Interviewer: The starting design is an antibody Fv against large ribosomal subunit protein uL23 from Candidatus Moranbacteria.

Target: MKESPLATRVLSRPRVTEKAYALNALNQYVFVVAKTATKKSVKRAVEEAYAVAVEKVRIIRLPAKKRVFGKNTGSKSAIKKAIISVAKGQTIELFKGGM

Starting design: VH: QVQLVQSGAEVKKPGSSVKVSCKASGGSLSTFFVSWVRQAPGQGLEWMGWILPYTDRENYAQKFQGRVIITADESSNTAYMELNSLKSEDTAVYYCAKTGEYKDSGGQLYPNPAYGIWGQGTMVTVSS VL: DIVLTQTPLSLPVSLGDQASISCRSSQSLSDYLGNNRFHWYLQKPGQSPKLLIYKVSNRFSGVPDRFSGSGSGTDFTLKISRVEAEDLGVYFCSQIGPRMKLTFGAGTKLELK

Folding the sequences together gives this model.
């Protein structure tokens, strides 16, 4: 079985909102992550993708929303985010030189 | 500047084990990947595995899985590589190396996935 | 597993020559962020390997500007614009793949004619 990169299966993309940038000053980084992601898998994925040591991961689950006015109660997939704290003195490069 | 100093040369018999040390000075190993790479006489470079000491995670090359143990002691700032069940073909120079940092144009430091700092190497000779 | 193939394996030169070393990867080295984790090392006789070029084209600290790297995906090149005596040795290409697995090419020996 061919092994795929852990980051490809676990991490979507970093969040680039104003709040996410404020967290970067505190050595914290926000990623949208796969539904199946765990604290352990996110930690390993970030460490290997960015060559960094991860101190802590917080998972934030945004529950699925029901459509209030629709006949169909189908739900949008829950969005899972992770807030990653990197080891003191390390910084993740989220943007590659005008990338 | 960070330096990696390895333990001295060793002569071993087939079937025995060797444990090579790699002590850092001038900076901590803790938050960097530390790899072990060997080079048989006249041959190329062969990666054996890495450790990330801060999280005590490691990964080994398939060839060495089951024979190599890579560890780190943060209190002594030292990484170790132990290779078991030695054979004559394990005769090589064993290097430790660590990842480092790079600067962008604005002076911001980021982790560098490349191995910028290498130990001096440890010759391990396996013969009867 | 990713295989790096260097050519040539031996490169005889005269001092002052240009030199060019190629490295081909069995798979694209672009990661999910679009980075190529591809590097060049020089090992002089009796010494440890030293990092020359990281992330394809970035010279490591203390590396003269006569060294340049280029390429993407599967094909990478190291060029030396004017070979000097201290440039002699074995050049290894290298990549860092999934799970931070490290791979080396077989090496190119840069030597005097």
């Amino acid at each position: 079985m061919k092994e795929s990169p852990l980051a490809t299966r676990v991490l979507s993309r970093p969040r680039v909102t104003e709040k996410a940038y404020a967290l970067n000053a505190l050595n914290q980084y926000v990623f949208v992550v796969a539904k199946t992601a765990t604290k352990k898998s996110v930690k390993r994925a970030v460490e290997e993708a960015y060559a960094v040591a991860v101190e802590k991961v917080r998972i934030i689950r945004l529950p699925a929303k029901k459509r209030v006015f629709g006949k169909n109660t189908g739900s949008k997939s829950a969005i899972k985010k992770a807030i990653i704290s990197v080891a003191k003195g390390q910084t993740i490069e989220l943007f590659k030189g005008g990338m | 500047q960070v330096q990696l100093v390895q333990s001295g040369a060793e002569v071993k018999k087939p079937g025995s084990s060797v444990k090579v040390s790699c002590k850092a000075s001038g900076g901590s190993l803790s938050t960097f990947f530390v790899s072990w790479v060997r080079q048989a006489p006249g041959q190329g470079l062969e990666w054996m595995g890495w450790i990330l000491p801060y999280t005590d995670r490691e990964n080994y090359a398939q060839k060495f899985q089951g024979r190599v143990i890579i560890t780190a002691d943060e209190s002594s700032n030292t990484a170790y590589m132990e290779l078991n069940s030695l054979k004559s073909e394990d005769t090589a120079v064993y290097y430790c190396a660590k990842t480092g940092e790079y600067k962008d144009s604005g002076g911001q430091l980021y982790p560098n996935p490349a191995y910028g700092i290498w130990g001096q190497g440890t010759m391990v000779t396996v013969s009867s | 597993d990713i295989v790096l193939t260097q050519t040539p394996l031996s490169l005889p030169v005269s001092l002052g020559d240009q030199a060019s070393i190629s490295c081909r990867s069995s798979q694209s080295l672009s990661d999910y962020l679009g980075n190529n984790r591809f590097h060049w090392y020089l090992q002089k006789p009796g010494q440890s390997p030293k990092l020359l070029i990281y992330k394809v084209s970035n010279r490591f600290s203390g590396v003269p500007d006569r060294f340049s790297g280029s390429g993407s995906g599967t094909d990478f090149t190291l060029k030396i614009s004017r070979v000097e005596a201290e440039d002699l040795g074995v050049y290894f290409c290298s990549q860092i793949g999934p799970r931070m697995k490290l791979t080396f090419g077989a090496g190119t020996k840069l030597e005097l004619k």

How does it sit?

Designer: Every structure and binding outcome here is computed, not measured. With each chain numbered sequentially, heavy-chain CDR-H1 and CDR-H2 cover target Glu47, Ala51 and Ala53, while CDR-H3 lies along target Thr91 to Glu93. The light-chain loops meet target Glu48 to Tyr50, at a helix end, and the N-terminal stretch.

Interviewer: Heavy-chain Thr31 touches target Ala53, Ala87 and Gln90, and heavy-chain Gln108 hydrogen-bonds to Thr91. Light-chain Tyr32 meets target Ala7 and Tyr50. Would you expect heavy-chain p.Thr31Ile/p.Gln108Arg with light-chain p.Tyr32Ile to loosen the hold?

Designer: No, the predicted hold tightens, and this mutant becomes the baseline. Heavy-chain Ile31 keeps the backbone hydrogen bond to target Gln90 and packs against it, while Arg108 has no stable partner. Light-chain Ile32 rests on target Tyr50, and heavy-chain Trp50 gains target Glu48. Nonpolar packing may explain the gain, but no mutation is isolated.

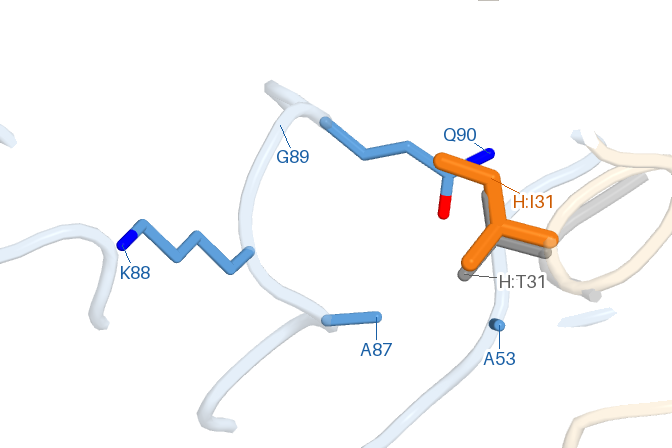
Heavy-chain p.Thr31Ile, with the old side chain gray, the new one orange, and target residues including Ala53 and Gln90 blue. These views use one predicted model apiece and draw its polar contacts as dashes; a bond that most other predictions lack is treated as absent in the text.

Interviewer: Light-chain Leu33 packs against target Tyr50 and Leu94, light-chain Arg99 salt-bridges target Glu48, and heavy-chain Asp104 lacks a steady partner. Does heavy-chain p.Asp104Tyr with light-chain p.Leu33Glu/p.Arg99Thr weaken the interaction?

Designer: Yes, the predicted interaction weakens greatly, and no reliable pose emerges. Placing a charge on a hydrophobic patch is one possible cause.

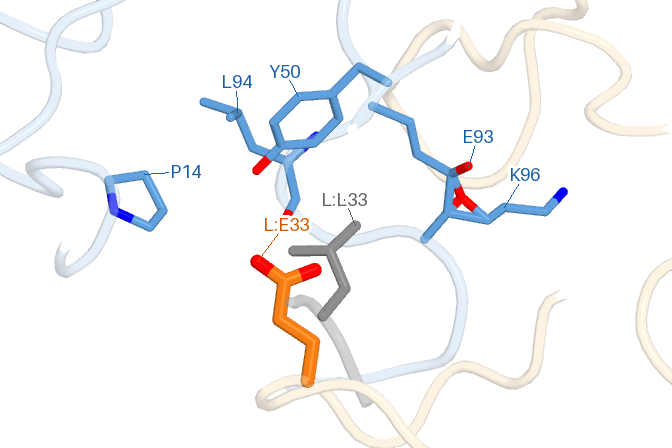
Light-chain p.Leu33Glu, overlaid on the baseline pose near target Tyr50 and Leu94.

Interviewer: Heavy-chain Phe32 makes no lasting contact, and Pro113 grazes target Ala51. If the baseline acquires heavy-chain p.Phe32Tyr/p.Pro113Leu, which way would binding move?

Designer: Sharply downward in the prediction, with no dependable pose. Such sparse contacts don't explain it, though replacing proline could alter this version of CDR-H3.

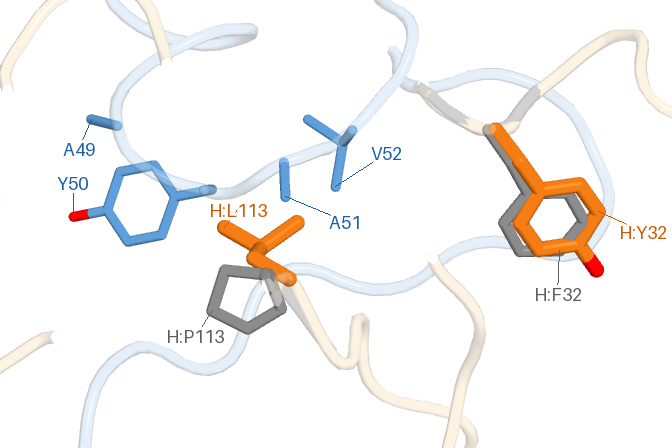
Heavy-chain p.Phe32Tyr/p.Pro113Leu, overlaid on the baseline pose with target Tyr50 and Ala51.

Interviewer: Heavy-chain Ile31 contacts target Ala53 and Gln90, while light-chain Pro98 and Arg99 meet target Pro5 and Glu48 respectively. Summarise the consequence of heavy-chain p.Ile31Thr with light-chain p.Pro98Leu/p.Arg99Ser.

Designer: Greatly reduced predicted binding, and an uncertain placement. Losing isoleucine packing and a salt bridge together may be costly, but their shares can't be separated.

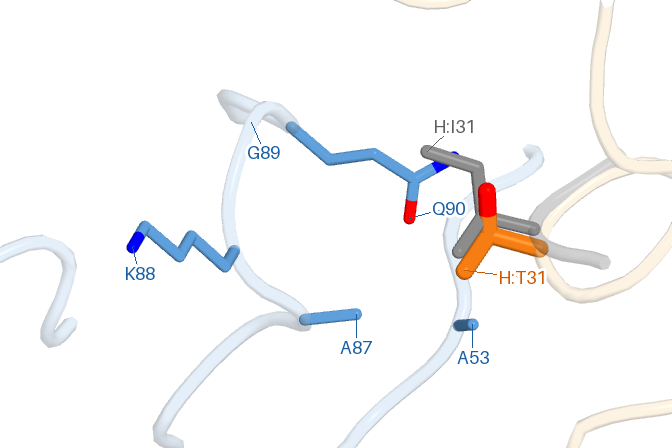
Heavy-chain p.Ile31Thr beside target Ala53, Ala87 and Gln90.

Interviewer: Heavy-chain Tyr110 lies on target Thr91, Ile92 and Glu93. Light-chain Arg37 hydrogen-bonds to the backbone of target Glu48. What does heavy-chain p.Tyr110Asn with light-chain p.Arg37His do to affinity?

Designer: It reduces predicted affinity steeply, leaving no trustworthy pose. Asparagine offers little nonpolar surface, and histidine may be too short to reach that backbone.

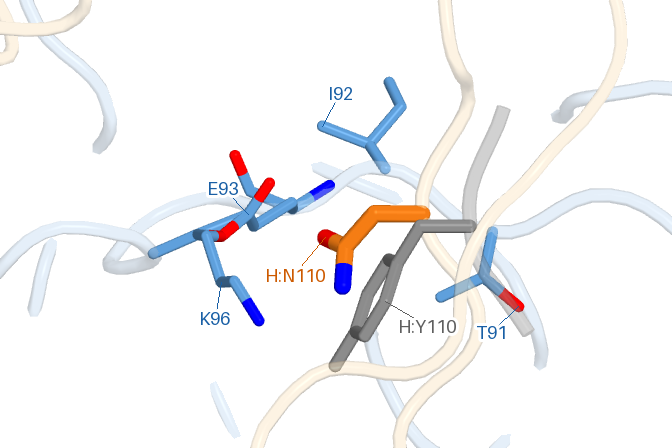
Heavy-chain p.Tyr110Asn, overlaid on the baseline pose near target Thr91 to Glu93.

Interviewer: Heavy-chain Thr55 touches target Lys43 and Glu47. Heavy-chain Arg57 salt-bridges target Glu47 and Glu48, beside Arg44. Would you expect heavy-chain p.Thr55Asp/p.Arg57Trp to loosen the hold?

Designer: Yes, the modelled hold loosens severely, and the pose is unresolved. Removing a positive charge and adding a negative one probably suits these glutamates poorly.

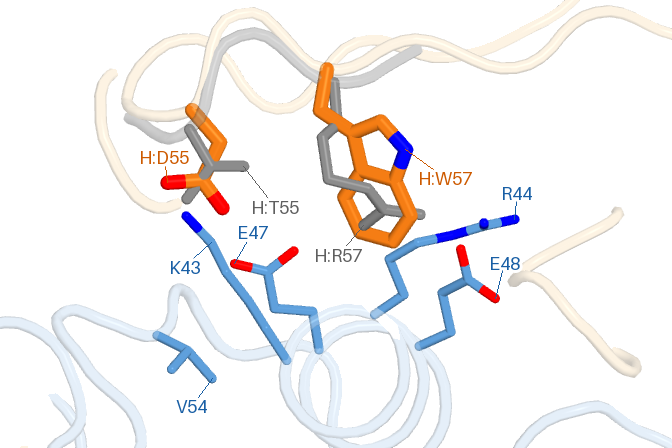
Heavy-chain p.Thr55Asp/p.Arg57Trp, overlaid on the baseline pose near target Lys43, Glu47 and Glu48.

Interviewer: Heavy-chain Thr55 thus stays against target Lys43 and Glu47, and light-chain Leu33 against target Tyr50 and Leu94. Does heavy-chain p.Thr55Ser with light-chain p.Leu33Phe weaken the interaction?

Designer: No, the predicted interaction tightens, and both mutations join the baseline. Heavy-chain Ser55 hydrogen-bonds to target Lys43 and Glu47, and light-chain Phe33 reaches target Leu11. Light-chain Arg99 also no longer sits close to the like-charged target Arg44. Any of these could contribute.

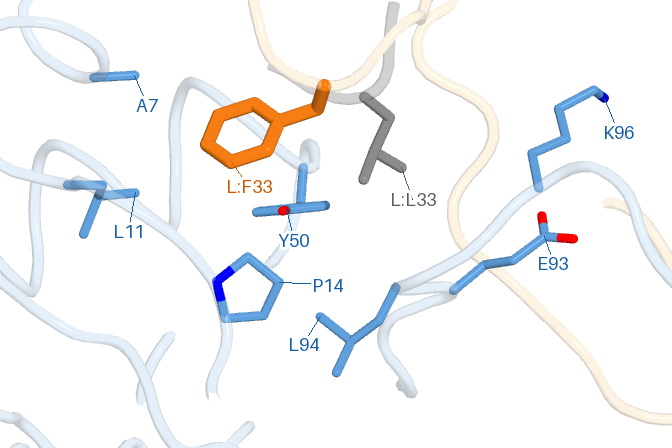
Light-chain p.Leu33Phe among target Leu11, Tyr50 and Leu94.

Interviewer: Light-chain Gln27 brushes target Lys2, and light-chain Phe33 rests on target Leu11. With light-chain p.Gln27Thr/p.Phe33Val, which way would binding move?

Designer: Probably nowhere; predicted binding stays flat, so the baseline stands. Light-chain Thr27 has no stable contact, and Val33 packs against target Tyr50. A smaller hydrophobic residue apparently serves here too.

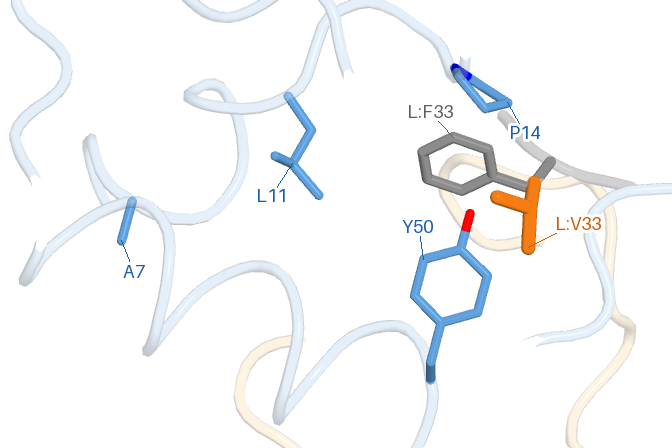
Light-chain p.Phe33Val near target Leu11 and Tyr50.

Interviewer: Heavy-chain Tyr110 covers target Thr91 to Glu93, and heavy-chain Pro113 just reaches target Ala51. Summarise the consequence of heavy-chain p.Tyr110Val/p.Pro113Leu.

Designer: Enhanced predicted binding, making this the baseline. Val110 touches target Glu93, and Leu113 packs against target Tyr50 and Ala51. Heavy-chain Arg108 now meets target Thr91 and hydrogen-bonds to the Asn24 backbone, while heavy-chain Ile31 gains target Gly89. The same leucine fares badly alongside heavy-chain Tyr32 and Tyr110, so perhaps the smaller valine lets the loop accommodate it.

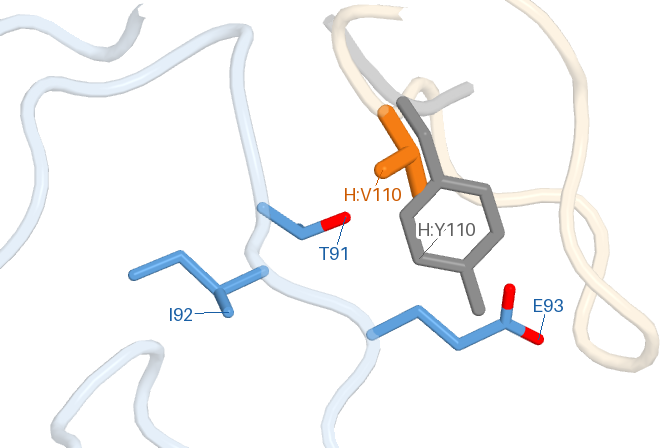
Heavy-chain p.Tyr110Val beside target Thr91, Ile92 and Glu93.

Interviewer: Heavy-chain Leu52 touches target Glu47 and Ala53, and heavy-chain Tyr54 covers target Ala53, Glu55 and Ala87. What does heavy-chain p.Leu52Phe/p.Tyr54Leu do to affinity?

Designer: It greatly reduces computed affinity. Phe52 adds target Val52, but Leu54 only skims target Ala53, and heavy-chain Ile31 loses target Gly89. Losing the tyrosine's broad ring probably outweighs the added packing.

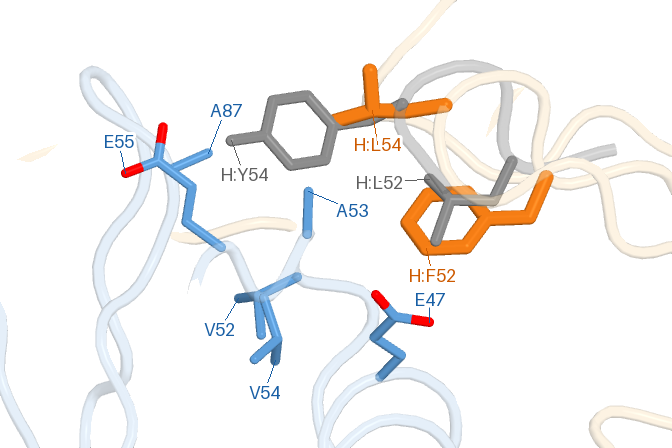
Heavy-chain p.Leu52Phe/p.Tyr54Leu with target Glu47, Ala53, Glu55 and Ala87.

Interviewer: Heavy-chain Phe33 sits on target Glu47 and Ala51, and heavy-chain Arg108 meets target Asn24 and Thr91. Would you expect heavy-chain p.Phe33Glu/p.Arg108Ser to loosen the hold?

Designer: Yes, the predicted hold loosens drastically, without a credible pose. The new glutamate may repel target Glu47, and serine lacks arginine's reach.

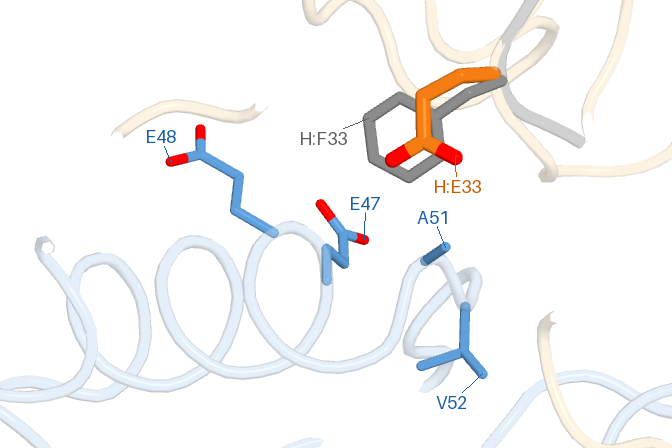
Heavy-chain p.Phe33Glu, overlaid on the baseline pose near target Glu47 and Ala51.

Interviewer: Heavy-chain Tyr102 hydrogen-bonds to target Glu93, and light-chain Arg99 salt-bridges target Glu48. Does heavy-chain p.Tyr102Asp with light-chain p.Arg99Gly weaken the interaction?

Designer: No, the modelled interaction is essentially unaffected, and the baseline stays. Asp102 has no steady partner, and Gly99 hardly reaches target Glu48. Both bonds seem dispensable here, which cautions against blaming earlier losses on light-chain position 99 alone.

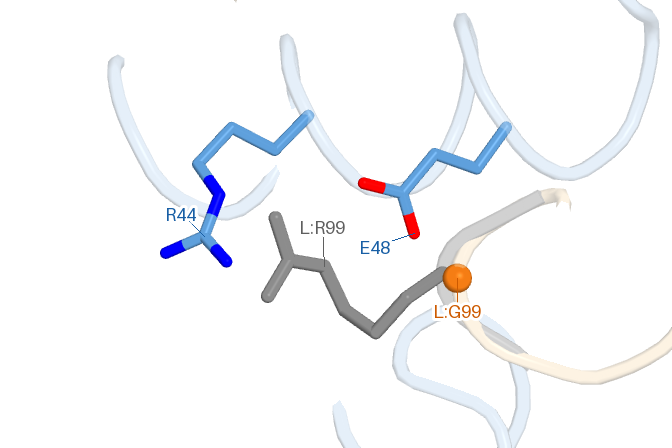
Light-chain p.Arg99Gly near target Arg44 and Glu48.

Interviewer: Heavy-chain Phe32 now grazes target Gln90, and light-chain Pro98 rests on target Pro5. If the baseline acquires heavy-chain p.Phe32Tyr with light-chain p.Pro98Leu, where would binding move?

Designer: Probably nowhere; the prediction is level, and neither is kept. Each new residue retains the old contact. Both also occur in mutants with large predicted losses, so those losses probably depend on the accompanying mutations or the earlier baseline.

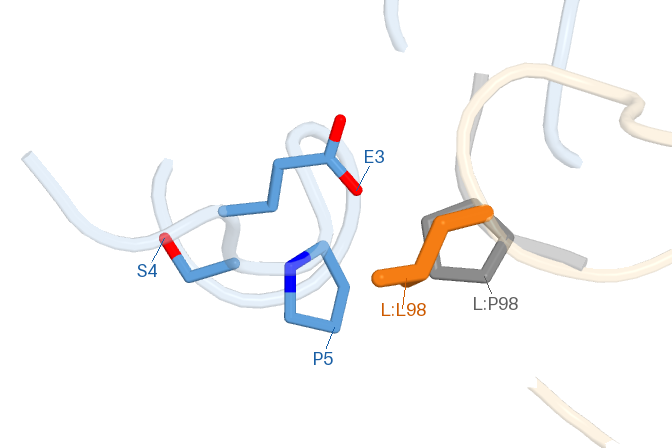
Light-chain p.Pro98Leu beside target Glu3, Ser4 and Pro5.

Interviewer: Heavy-chain Arg57 pairs with target Glu47 and Glu48. Light-chain Phe33 now lies on target Tyr50, and light-chain Met100 on target Glu48. Summarise the consequence of heavy-chain p.Arg57Asn with light-chain p.Phe33Arg/p.Met100Leu.

Designer: Much reduced predicted binding, with no settled pose. Asparagine cannot form the salt bridges, and the new arginine brings charge to a hydrophobic patch. Either could matter.

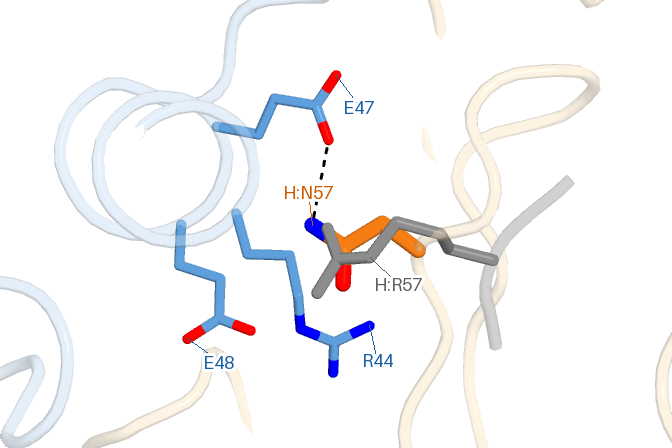
Heavy-chain p.Arg57Asn with target Arg44, Glu47 and Glu48.

Interviewer: Light-chain Pro98 touches target Pro5, while light-chain Lys101 only brushes target Glu3. What does light-chain p.Pro98Leu/p.Lys101Arg do to affinity?

Designer: It leaves predicted affinity about the same, so the baseline holds. Leu98 spreads across target Pro5, Ala7 and Ala49, but Arg101 finds no lasting contact, and light-chain Ile32 loses target Thr8. The gains and losses may cancel.

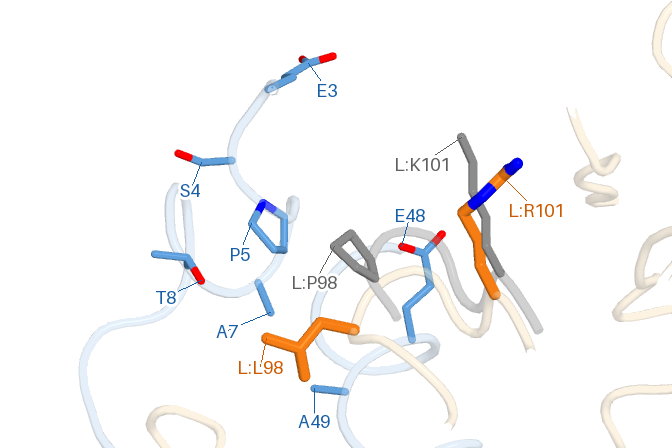
Light-chain p.Pro98Leu/p.Lys101Arg near target Glu3, Pro5, Ala7 and Ala49.

Interviewer: Heavy-chain Ile31 meets target Ala53, Gly89 and Gln90; heavy-chain Tyr54 covers target Ala53, Glu55 and Ala87; and heavy-chain Arg57 bridges target Glu47 and Glu48. Would you expect heavy-chain p.Ile31Ser/p.Tyr54Met/p.Arg57His to loosen the hold?

Designer: Yes, the computed hold is far looser, with no convincing pose. Two packing residues change at once, and histidine, short and mostly neutral, is unlikely to preserve the salt bridges.

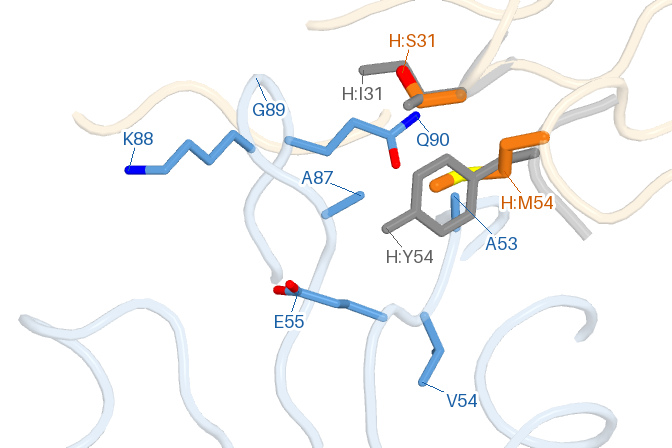
Heavy-chain p.Ile31Ser/p.Tyr54Met, overlaid on the baseline pose near target Ala53, Glu55 and Gln90.

Interviewer: Which design comes out best overall?

Designer: The one carrying heavy-chain p.Thr31Ile/p.Thr55Ser/p.Gln108Arg/p.Tyr110Val/p.Pro113Leu and light-chain p.Tyr32Ile/p.Leu33Phe. Its predicted binding is far better than the starting design's, and its interface is modelled with confidence.

Final design: VH: QVQLVQSGAEVKKPGSSVKVSCKASGGSLSIFFVSWVRQAPGQGLEWMGWILPYSDRENYAQKFQGRVIITADESSNTAYMELNSLKSEDTAVYYCAKTGEYKDSGGRLVPNLAYGIWGQGTMVTVSS VL: DIVLTQTPLSLPVSLGDQASISCRSSQSLSDIFGNNRFHWYLQKPGQSPKLLIYKVSNRFSGVPDRFSGSGSGTDFTLKISRVEAEDLGVYFCSQIGPRMKLTFGAGTKLELK

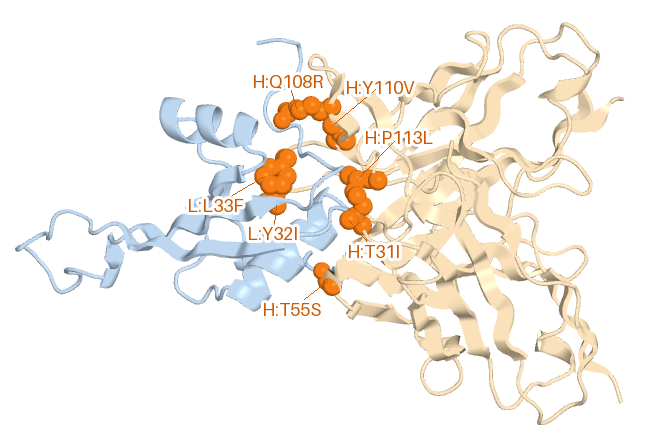
The whole final complex, with the target pale blue, the binder pale orange, and side chains that differ from the start as orange spheres.

Interviewer: What does this target want from a binder?

Designer: The mutations come in groups, so preferences at single positions are inferences. At the target helix carrying Lys43, Glu47 and Glu48, the predictions favor heavy-chain Arg57 for salt bridges, a small hydroxyl at heavy-chain 55, and light-chain Arg37 to reach the backbone.

Around target Tyr50 to Ala53, they favor nonpolar packing: aromatic rings at heavy-chain 33 and 54, isoleucine at heavy-chain 31, and hydrophobic residues at light-chain 32 and 33. In CDR-H3, they favor Leu113 together with Val110, with Arg108 reaching target Asn24. Light-chain 27, 98, 99 and 101 and heavy-chain 32 and 102 appear more tolerant, depending on context.

They disfavor replacing heavy-chain Arg57, losing the ring at heavy-chain 54, putting either charge at light-chain 33, and placing acidic side chains beside target Glu47.